The target is uracil-DNA glycosylase from Mycolicibacterium gilvum.

Target sequence: MNARPLSELVDDGWAAALAPVESQVAQMGEFLRAELAAGHRYLPAGPNILRAFTFPLEKVRVLIVGQDPYPTPGHAVGLSFSVAPDVRPLPRSLDNIFKEYRADLGHPAPSNGDLTPWCEQGVMLLNRVLTVRPGTPASHRGKGWEAVTECAIRALVARRQPMVAVLWGRDASTLKPMLEDTAVIESPHPSPLSASRGFFGSKPFSRANELLAQRGAEPVDWRLP

Starting minibinder: MDDDDDDDARLERMMRRHGNSGQYRQYIASKPNYDPERPLDDFEDFLDALADDALFDAFLASA

Structure prediction before any mutation:
Amino acid sequence: MNARPLSELVDDGWAAALAPVESQVAQMGEFLRAELAAGHRYLPAGPNILRAFTFPLEKVRVLIVGQDPYPTPGHAVGLSFSVAPDVRPLPRSLDNIFKEYRADLGHPAPSNGDLTPWCEQGVMLLNRVLTVRPGTPASHRGKGWEAVTECAIRALVARRQPMVAVLWGRDASTLKPMLEDTAVIESPHPSPLSASRGFFGSKPFSRANELLAQRGAEPVDWRLP
Amino acid sequence: MDDDDDDDARLERMMRRHGNSGQYRQYIASKPNYDPERPLDDFEDFLDALADDALFDAFLASA
Repeated sequence: MNARPLSELVDDGWAAALAPVESQVAQMGEFLRAELAAGHRYLPAGPNILRAFTFPLEKVRVLIVGQDPYPTPGHAVGLSFSVAPDVRPLPRSLDNIFKEYRADLGHPAPSNGDLTPWCEQGVMLLNRVLTVRPGTPASHRGKGWEAVTECAIRALVARRQPMVAVLWGRDASTLKPMLEDTAVIESPHPSPLSASRGFFGSKPFSRANELLAQRGAEPVDWRLP
Repeated sequence: MDDDDDDDARLERMMRRHGNSGQYRQYIASKPNYDPERPLDDFEDFLDALADDALFDAFLASA
């Protein structure tokens, strides 16, 4: 990671909103260079690390928070839960998300795991921690990404625009204090362990649209090809 | 499909088998909001973090 200014890496609105933590982003670049020098790899690939911030800040209407990137090489693409179109089989959490998508919305199963169309609809797919060592989930927790993603979440709240935060699992639910009056949908995580404990049946997609409508905002078109 | 009590018992059995793994210990050491009085909650969070099916299966098999 070089020391390029954020304005060259992310949407202009995000570059302004993340200015207070630009030094922390630079420190994470130093951390990742040290990992490489020590013979470790990281995921996702460098150009994808800030990918969630390449979509316009001002258009975000739904925030979905993930924990950290997929640790399997080839999966993480810089958008929480999303994978490249050619990834098969789908990660189990994403497969469960699609089961609920079908049950909640009545759409056919998506043809692949690329969630970019959601991002184009104003759904921000943000991991709290933006990198991971391959094969070792949570390995970059506490290394400094949380300050960056907290700044991002607080910037979304400070817009005072209608938004729905979807919080899957207890770790994501710890974000509630910083979300203030933002509408929140909470449920267990879509993982293979937790999905049967209440993620299935939680209807996060239709409920997000109901909450947006109550606040005078346009619904998300959740359809995936 | 198990009810909620069966799910909690299953999670507790998994924690007894896997809760001393080095991988879980590293996760807990990095967790700012770890609650030692609710260890099943943090163990469930860890398993949720193993989003990759292959790593999830490998973790369960290693202990």

All structures and verdicts here come from prediction rather than measurement.

## Candidate 1

Q: Evaluate S30N/D41E: better binder, worse binder, or equivalent?

A: Predicted to be equally poor. Neither the starting design nor this variant, altered in helices 2 and 3, docks convincingly. The start remains the incumbent.

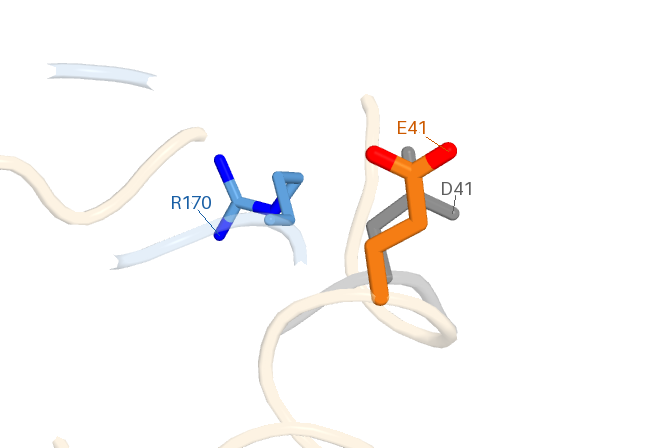
D41E near target Arg170, with the old side chain gray, the new one orange and target residues blue. Only one of the repeated predictions is pictured each time, with dashes for its possible hydrogen bonds; the description keeps to bonds found in a majority of the models.

## Candidate 2

Q: What consequence does D8N/L55I have for binding?

A: None is predicted. Removing a charge in helix 1 and reshaping a hydrophobic side chain in helix 4 still yields no reliable placement, so the incumbent stays.

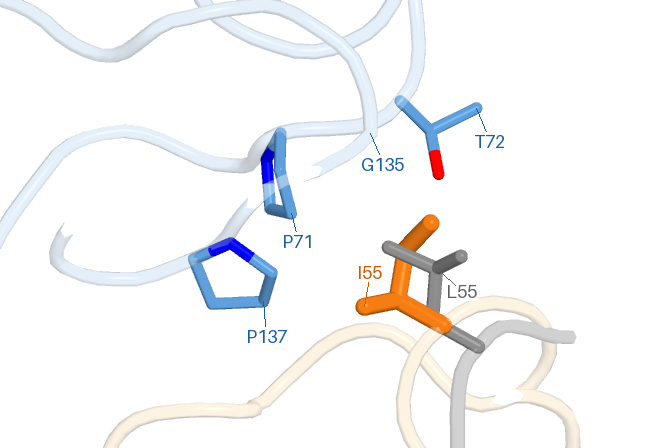
L55I with target Pro71, Thr72, Gly135 and Pro137.

## Candidate 3

Q: Do the prospects for binding survive M1L/E44W?

A: Yes, and predicted binding improves, making this the incumbent. The binder now docks, with Trp44 in helix 3 lying against target Leu193 and Arg197 and hydrogen-bonding to Ser194. An indole plausibly suits this partly greasy, partly polar patch. Binder Leu1 makes no lasting contact, but neither substitution is tested alone.

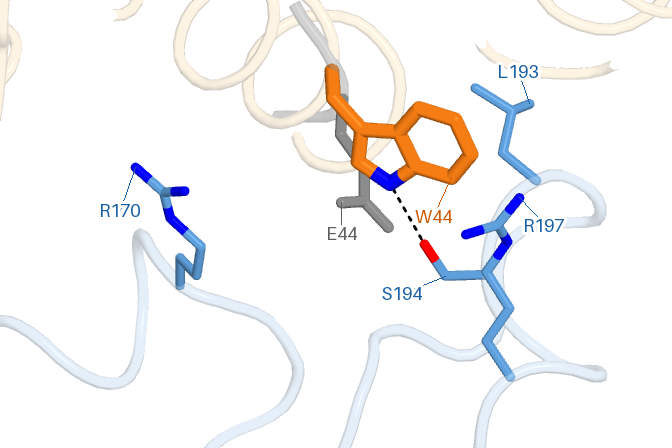
E44W with target Arg170, Leu193, Ser194 and Arg197.

## Candidate 4

Q: I only have budget for variants that improve binding. Does D41E/F56Y qualify?

A: It doesn't; predicted binding is about flat, and the incumbent stays. Binder Glu41 keeps the salt bridge to target Arg170 and adds a backbone hydrogen bond. In helix 4, Tyr56 gains a hydrogen bond to the target's Leu193 backbone but loses phenylalanine's contacts with Arg92 and Ser191. Gains and losses may cancel.

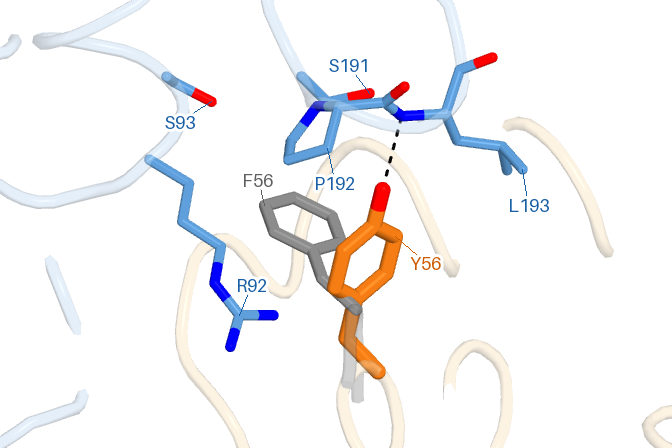
F56Y with target Arg92, Ser191, Pro192 and Leu193.

## Candidate 5

Q: Might D41E/D53T make this a weaker binder?

A: Not weaker; predicted stronger, in fact, and both substitutions carry forward. Binder Glu41 preserves the salt bridge to target Arg170. Loop residue 53 trades its contacts with target Arg92 for packing against Pro71, whose ring may suit threonine's methyl group. The gain belongs to the pair.

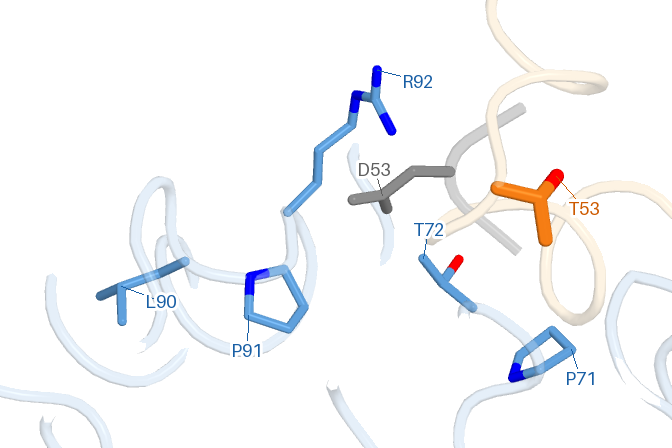
D53T with target Pro71, Thr72 and Arg92.

## Candidate 6

Q: Evaluate W44M/D48H: better, worse, or equivalent?

A: Far worse, by prediction, with no dependable docking. In the incumbent's helix 3, Asp48 rests against target His189 and hydrogen-bonds to Ser191 and Ser194. Bulkier histidine may disrupt those bonds, although Trp44's contacts are disturbed at the same time.

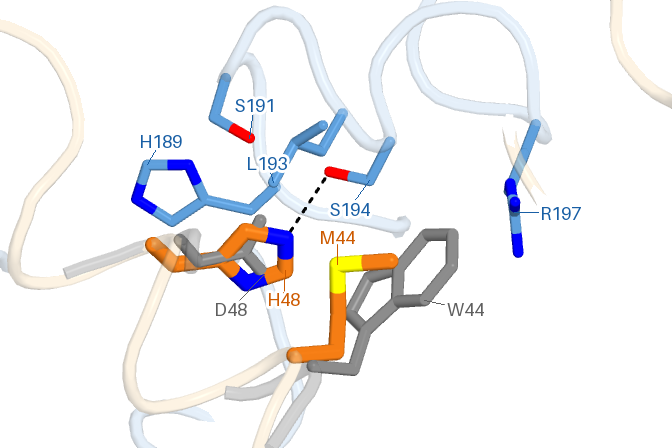
W44M/D48H with target His189, Ser191, Leu193, Ser194 and Arg197.

## Candidate 7

Q: What does N33Y/D52Y do to binding?

A: Predicted binding becomes far weaker, and placement uncertain. Both positions lie in binder loops. Asn33 was hydrogen-bonded to target Asp171, while Asp52 nestled against target Tyr70 and Pro91, bonding to Thr72, Arg92 and Ser93. A small carboxylate is good at accepting bonds from backbone and serine, a job tyrosine probably cannot take over.

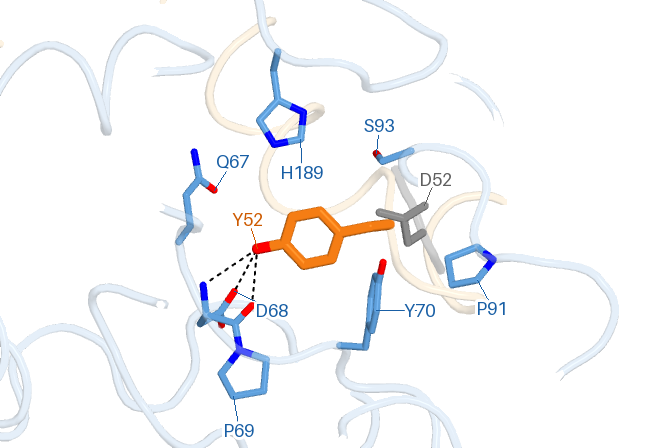
D52Y with target Tyr70, Pro91, Ser93 and His189.

## Candidate 8

Q: Does binding survive Y27Q/A49I intact?

A: No, it is predicted to weaken sharply, leaving no trustworthy pose. The incumbent's Tyr27, in helix 2, lies against target Ala138 and Arg141 and hydrogen-bonds to Asp171. Its Ala49, in helix 3, meets target Pro137. Losing the ring, crowding the alanine site, or both could be responsible.

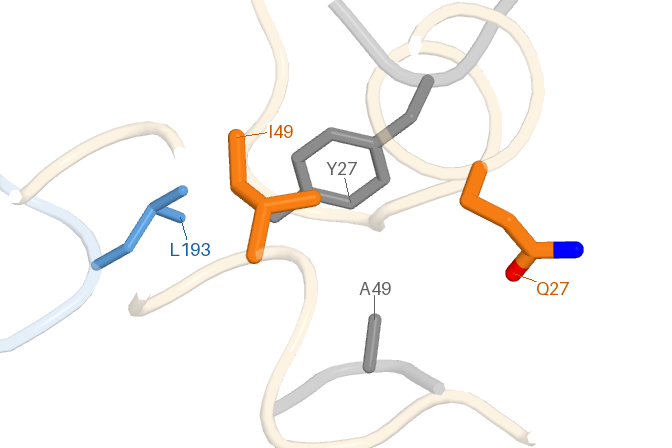
Y27Q/A49I with target Leu193, the old binder laid onto the new pose.

## Candidate 9

Q: If only improvements earn a place, does T53N/D57W qualify?

A: It doesn't; predicted binding falls steeply and docking becomes unreliable. The binder gives up Thr53, which touched target Pro71, and Asp57 in helix 4, which paired with target Arg92. Tryptophan cannot form that salt bridge, which may explain part of the loss.

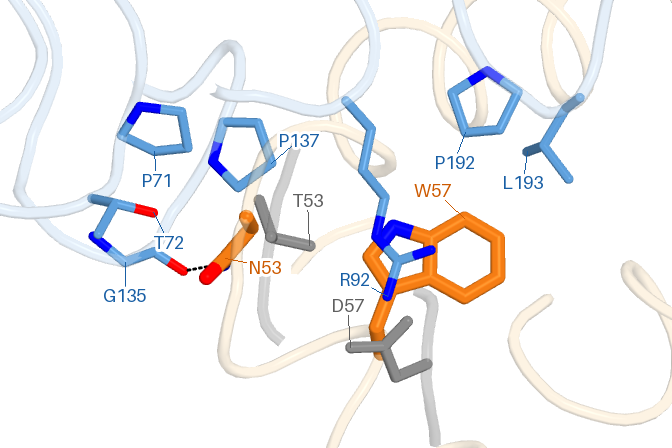
T53N/D57W with target Pro71, Arg92 and Pro192.

## Candidate 10

Q: Could you tell me whether N33Q/F56V makes a weaker binder?

A: Yes, far weaker in the model, with no settled placement. Glutamine lengthens the binder side chain that met target Asp171 and Thr174, while valine removes the ring that covered target Pro192. Either could spoil the fit.

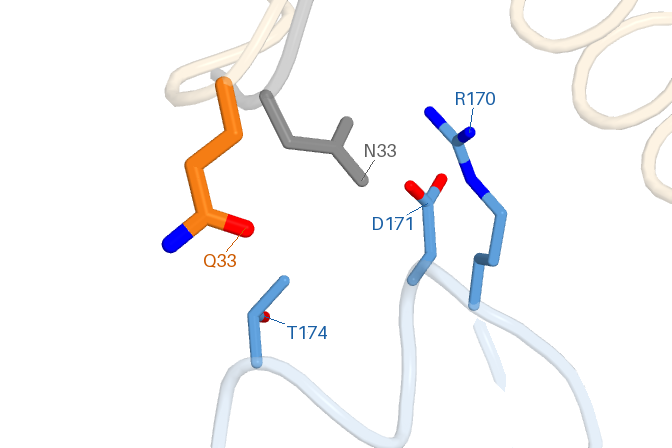
N33Q with target Arg170, Asp171 and Thr174.

## Candidate 11

Q: Evaluate Y27W/S30N: better, worse, or equivalent?

A: Roughly equivalent, as computed, so the incumbent holds. In helix 2, Trp27 still lies against target Ala138 and Arg141 but lacks tyrosine's bond to Asp171. Binder Asn30 touches target Arg141 without serine's hydrogen bonds. This suggests that packing matters more here than those particular bonds.

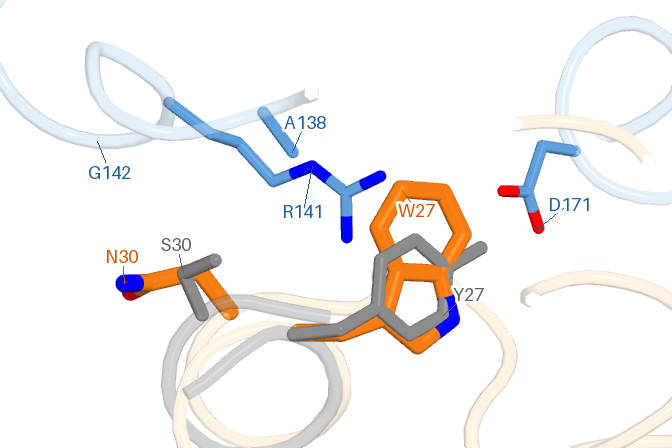
Y27W/S30N with target Ala138, Arg141 and Asp171.

## Candidate 12

Q: What consequence does D45Q/D52Q have?

A: Modelled binding becomes much weaker, and no clear pose emerges. Binder Asp45, in helix 3, formed a salt bridge with target Arg170 despite sitting near the like-charged Asp171. Any relief of that repulsion is apparently outweighed by losing the bridge, altering binder Asp52's hydrogen bonds, or both.

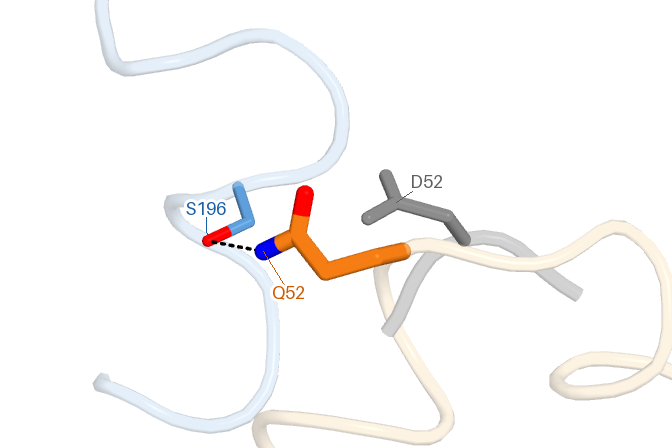
D52Q with target Ser196, the old binder laid onto the new pose.

## Candidate 13

Q: Does binding come through W44E/F56Y intact?

A: Yes, and the prediction improves, giving a new incumbent. The restored binder Glu44 gives up target Leu193 but keeps a hydrogen bond to Ser194 and adds a salt bridge to Arg197. Binder Tyr56 reaches target Arg92 as well as Pro192, and binder Asp7 picks up target Leu193 and Ser196. Trp44 is thus dispensable here. Because the undocked start also has Glu44, and candidate 4 gains nothing overall with Tyr56, context probably matters.

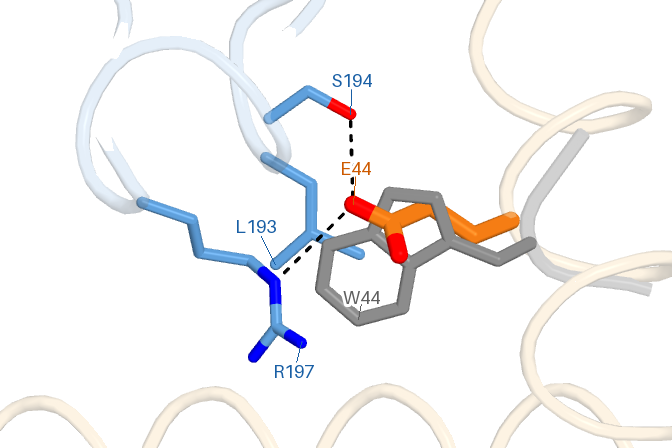
W44E with target Leu193, Ser194 and Arg197.

## Candidate 14

Q: My budget covers only stronger binders. Does Y34A/L50I qualify?

A: It doesn't; predicted binding drops a long way. The contacts hardly explain it: binder loop residue 34 has no stable target partner before or after, and residue 50 in helix 3 touches target Pro137 either way. Perhaps the original side chains support the binder's own fold.

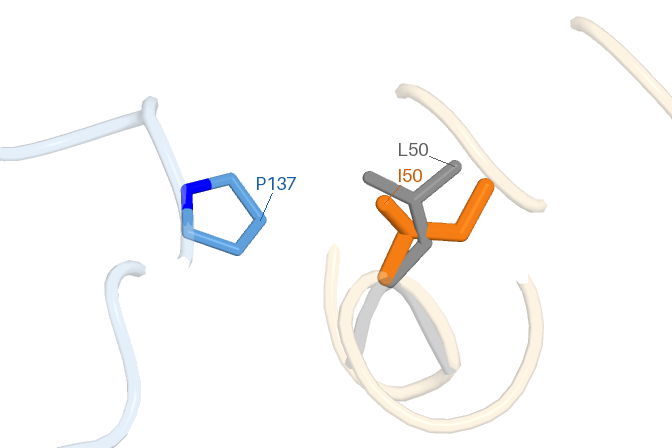
L50I beside target Pro137.

## Candidate 15

Q: I was wondering, does A49V/D52L weaken the binder?

A: Yes, greatly, according to the prediction, and its placement becomes doubtful. Leucine resembles binder Asp52 in shape, but its side chain cannot hydrogen-bond to target Arg92 or Ser93. Valine's extra bulk beside target Pro137 may also contribute.

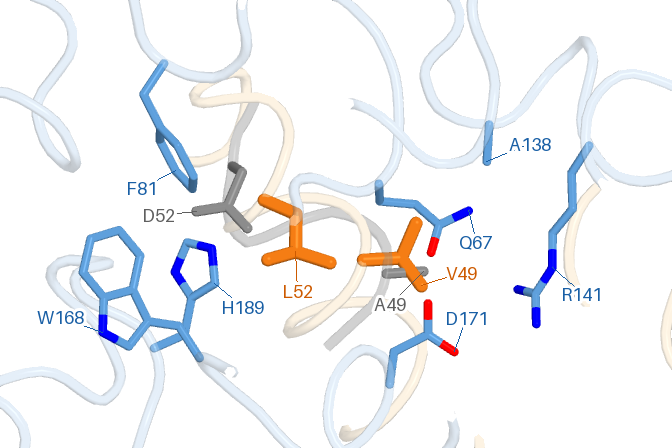
A49V/D52L with target Gln67, Ala138, Arg141 and His189, the old binder laid onto the new pose.

## Candidate 16

Q: Evaluate Q26R/Y56F: better, worse, or equivalent?

A: A worse binder, by prediction. Binder Phe56 retains target Pro192 but loses Arg92. In helix 2, Gln26 only grazed target Thr136, and Arg26 finds no consistent partner. The tyrosine hydroxyl may help in this background, though added positive charge could also hurt against an arginine-rich site.

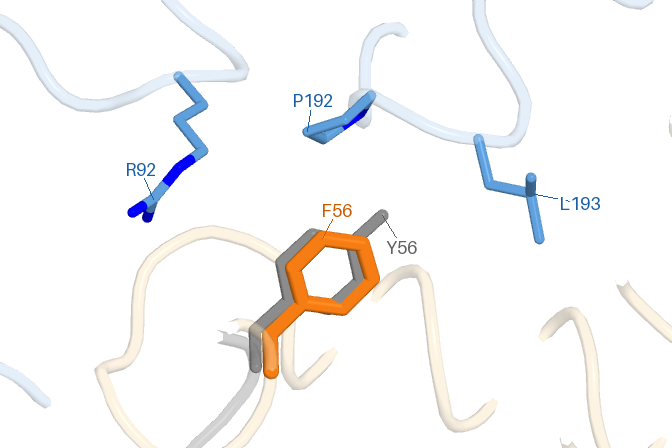
Y56F with target Arg92, Pro192 and Leu193.

## Candidate 17

Q: How does D42Y/E44Y affect binding?

A: It is expected to become far weaker. In helix 3, Tyr42 loses the salt bridge to target Arg170. Binder Tyr44 lies against target Leu193 and Arg197 and still bonds to Ser194, but has no charge to offer. The added packing seemingly cannot repay the loss of both acids.

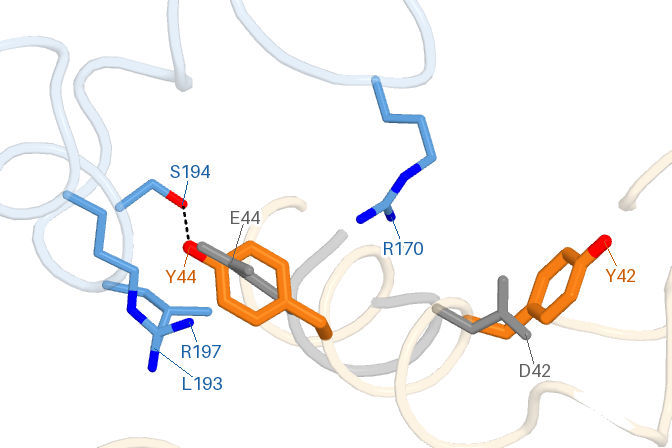
D42Y/E44Y with target Arg170, Leu193, Ser194 and Arg197.

## Candidate 18

Q: Does binding survive D8N/Y27W?

A: Yes, essentially unchanged in the model, and the incumbent stays. In helix 1, Asn8 replaces a salt bridge to target Arg197 with a hydrogen bond. Binder Trp27 keeps target Arg141 while losing Ala138 and Asp171. Each seems an adequate stand-in.

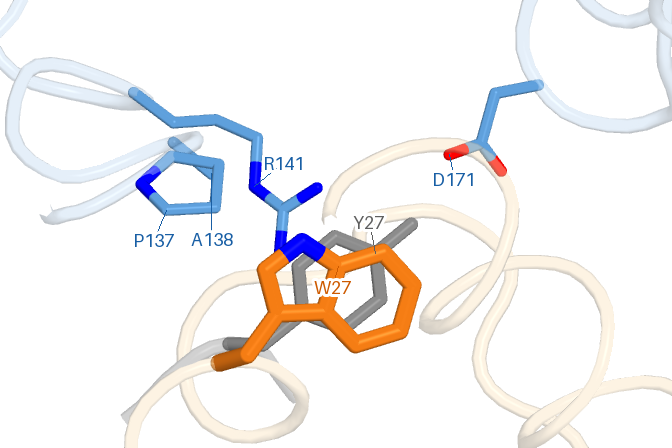
Y27W with target Pro137, Ala138, Arg141 and Asp171.

## Candidate 19

Q: With funds for improvements only, does S30Y/D52I qualify?

A: It doesn't; computed binding plunges, with no credible docking. Isoleucine removes binder Asp52's hydrogen-bonding carboxylate, a likely cause, though replacing Ser30 with a large ring beside target Arg141 may add to the damage.

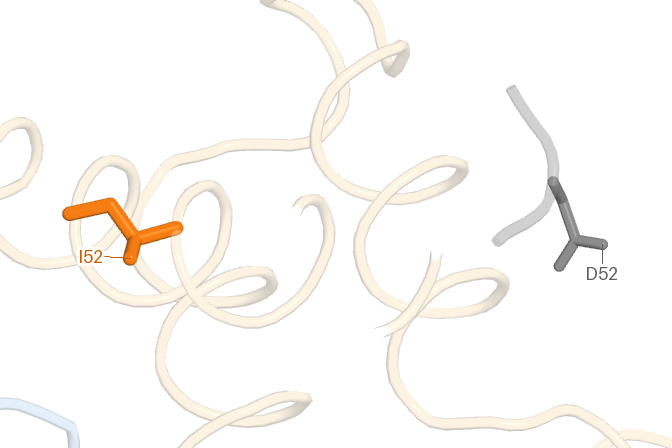
D52I, the old binder laid onto the new pose, with no target residue close enough to draw.

## What the predictions favor

The best design is candidate 13, which carries M1L/D41E/D53T/F56Y. It is predicted to bind far better than the start, with moderate confidence in its interface.

Final sequence: LDDDDDDDARLERMMRRHGNSGQYRQYIASKPNYDPERPLEDFEDFLDALADTALYDAFLASA

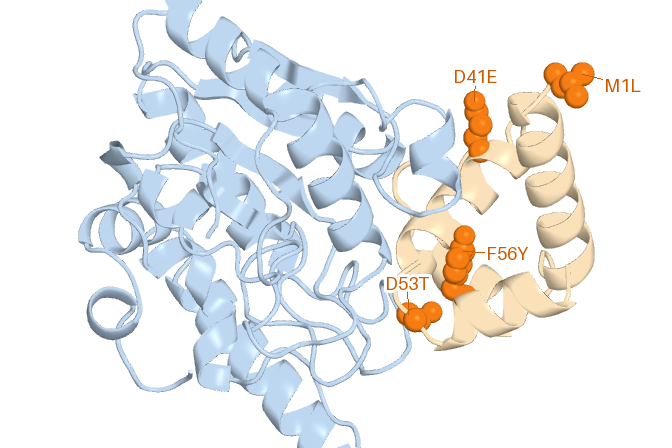
The final complex, with the target pale blue, the binder pale orange and side chains that differ from the start as orange spheres.

The predictions favor an acidic binder facing the target's arginines: Glu41, Asp42 and Asp45 around target Arg170, Glu44 and Asp8 at target Arg197, and Asp57 at target Arg92. Position 8 appears to accept asparagine too. Short carboxylates also seem preferred at the hydrogen-bonding sites, with Asp48 meeting target Ser191 and Ser194, and Asp52 meeting target Ser93 and the Arg92 backbone. Every candidate replacing Asp52 fares far worse, although each carries a second substitution.

For packing, the models favor tyrosine or tryptophan at binder position 27 against target Arg141, threonine at 53 against target Pro71, and an aromatic residue at 56 over target Pro192, preferably tyrosine in the final background. They also favor keeping binder Asn33, Tyr34, Ala49 and Leu50. As far as paired substitutions can show, the predictions argue against neutralizing the acids at 42, 45, 48, 52 and 57, removing the rings at 27 and 56, or enlarging Ala49 beside target Pro137.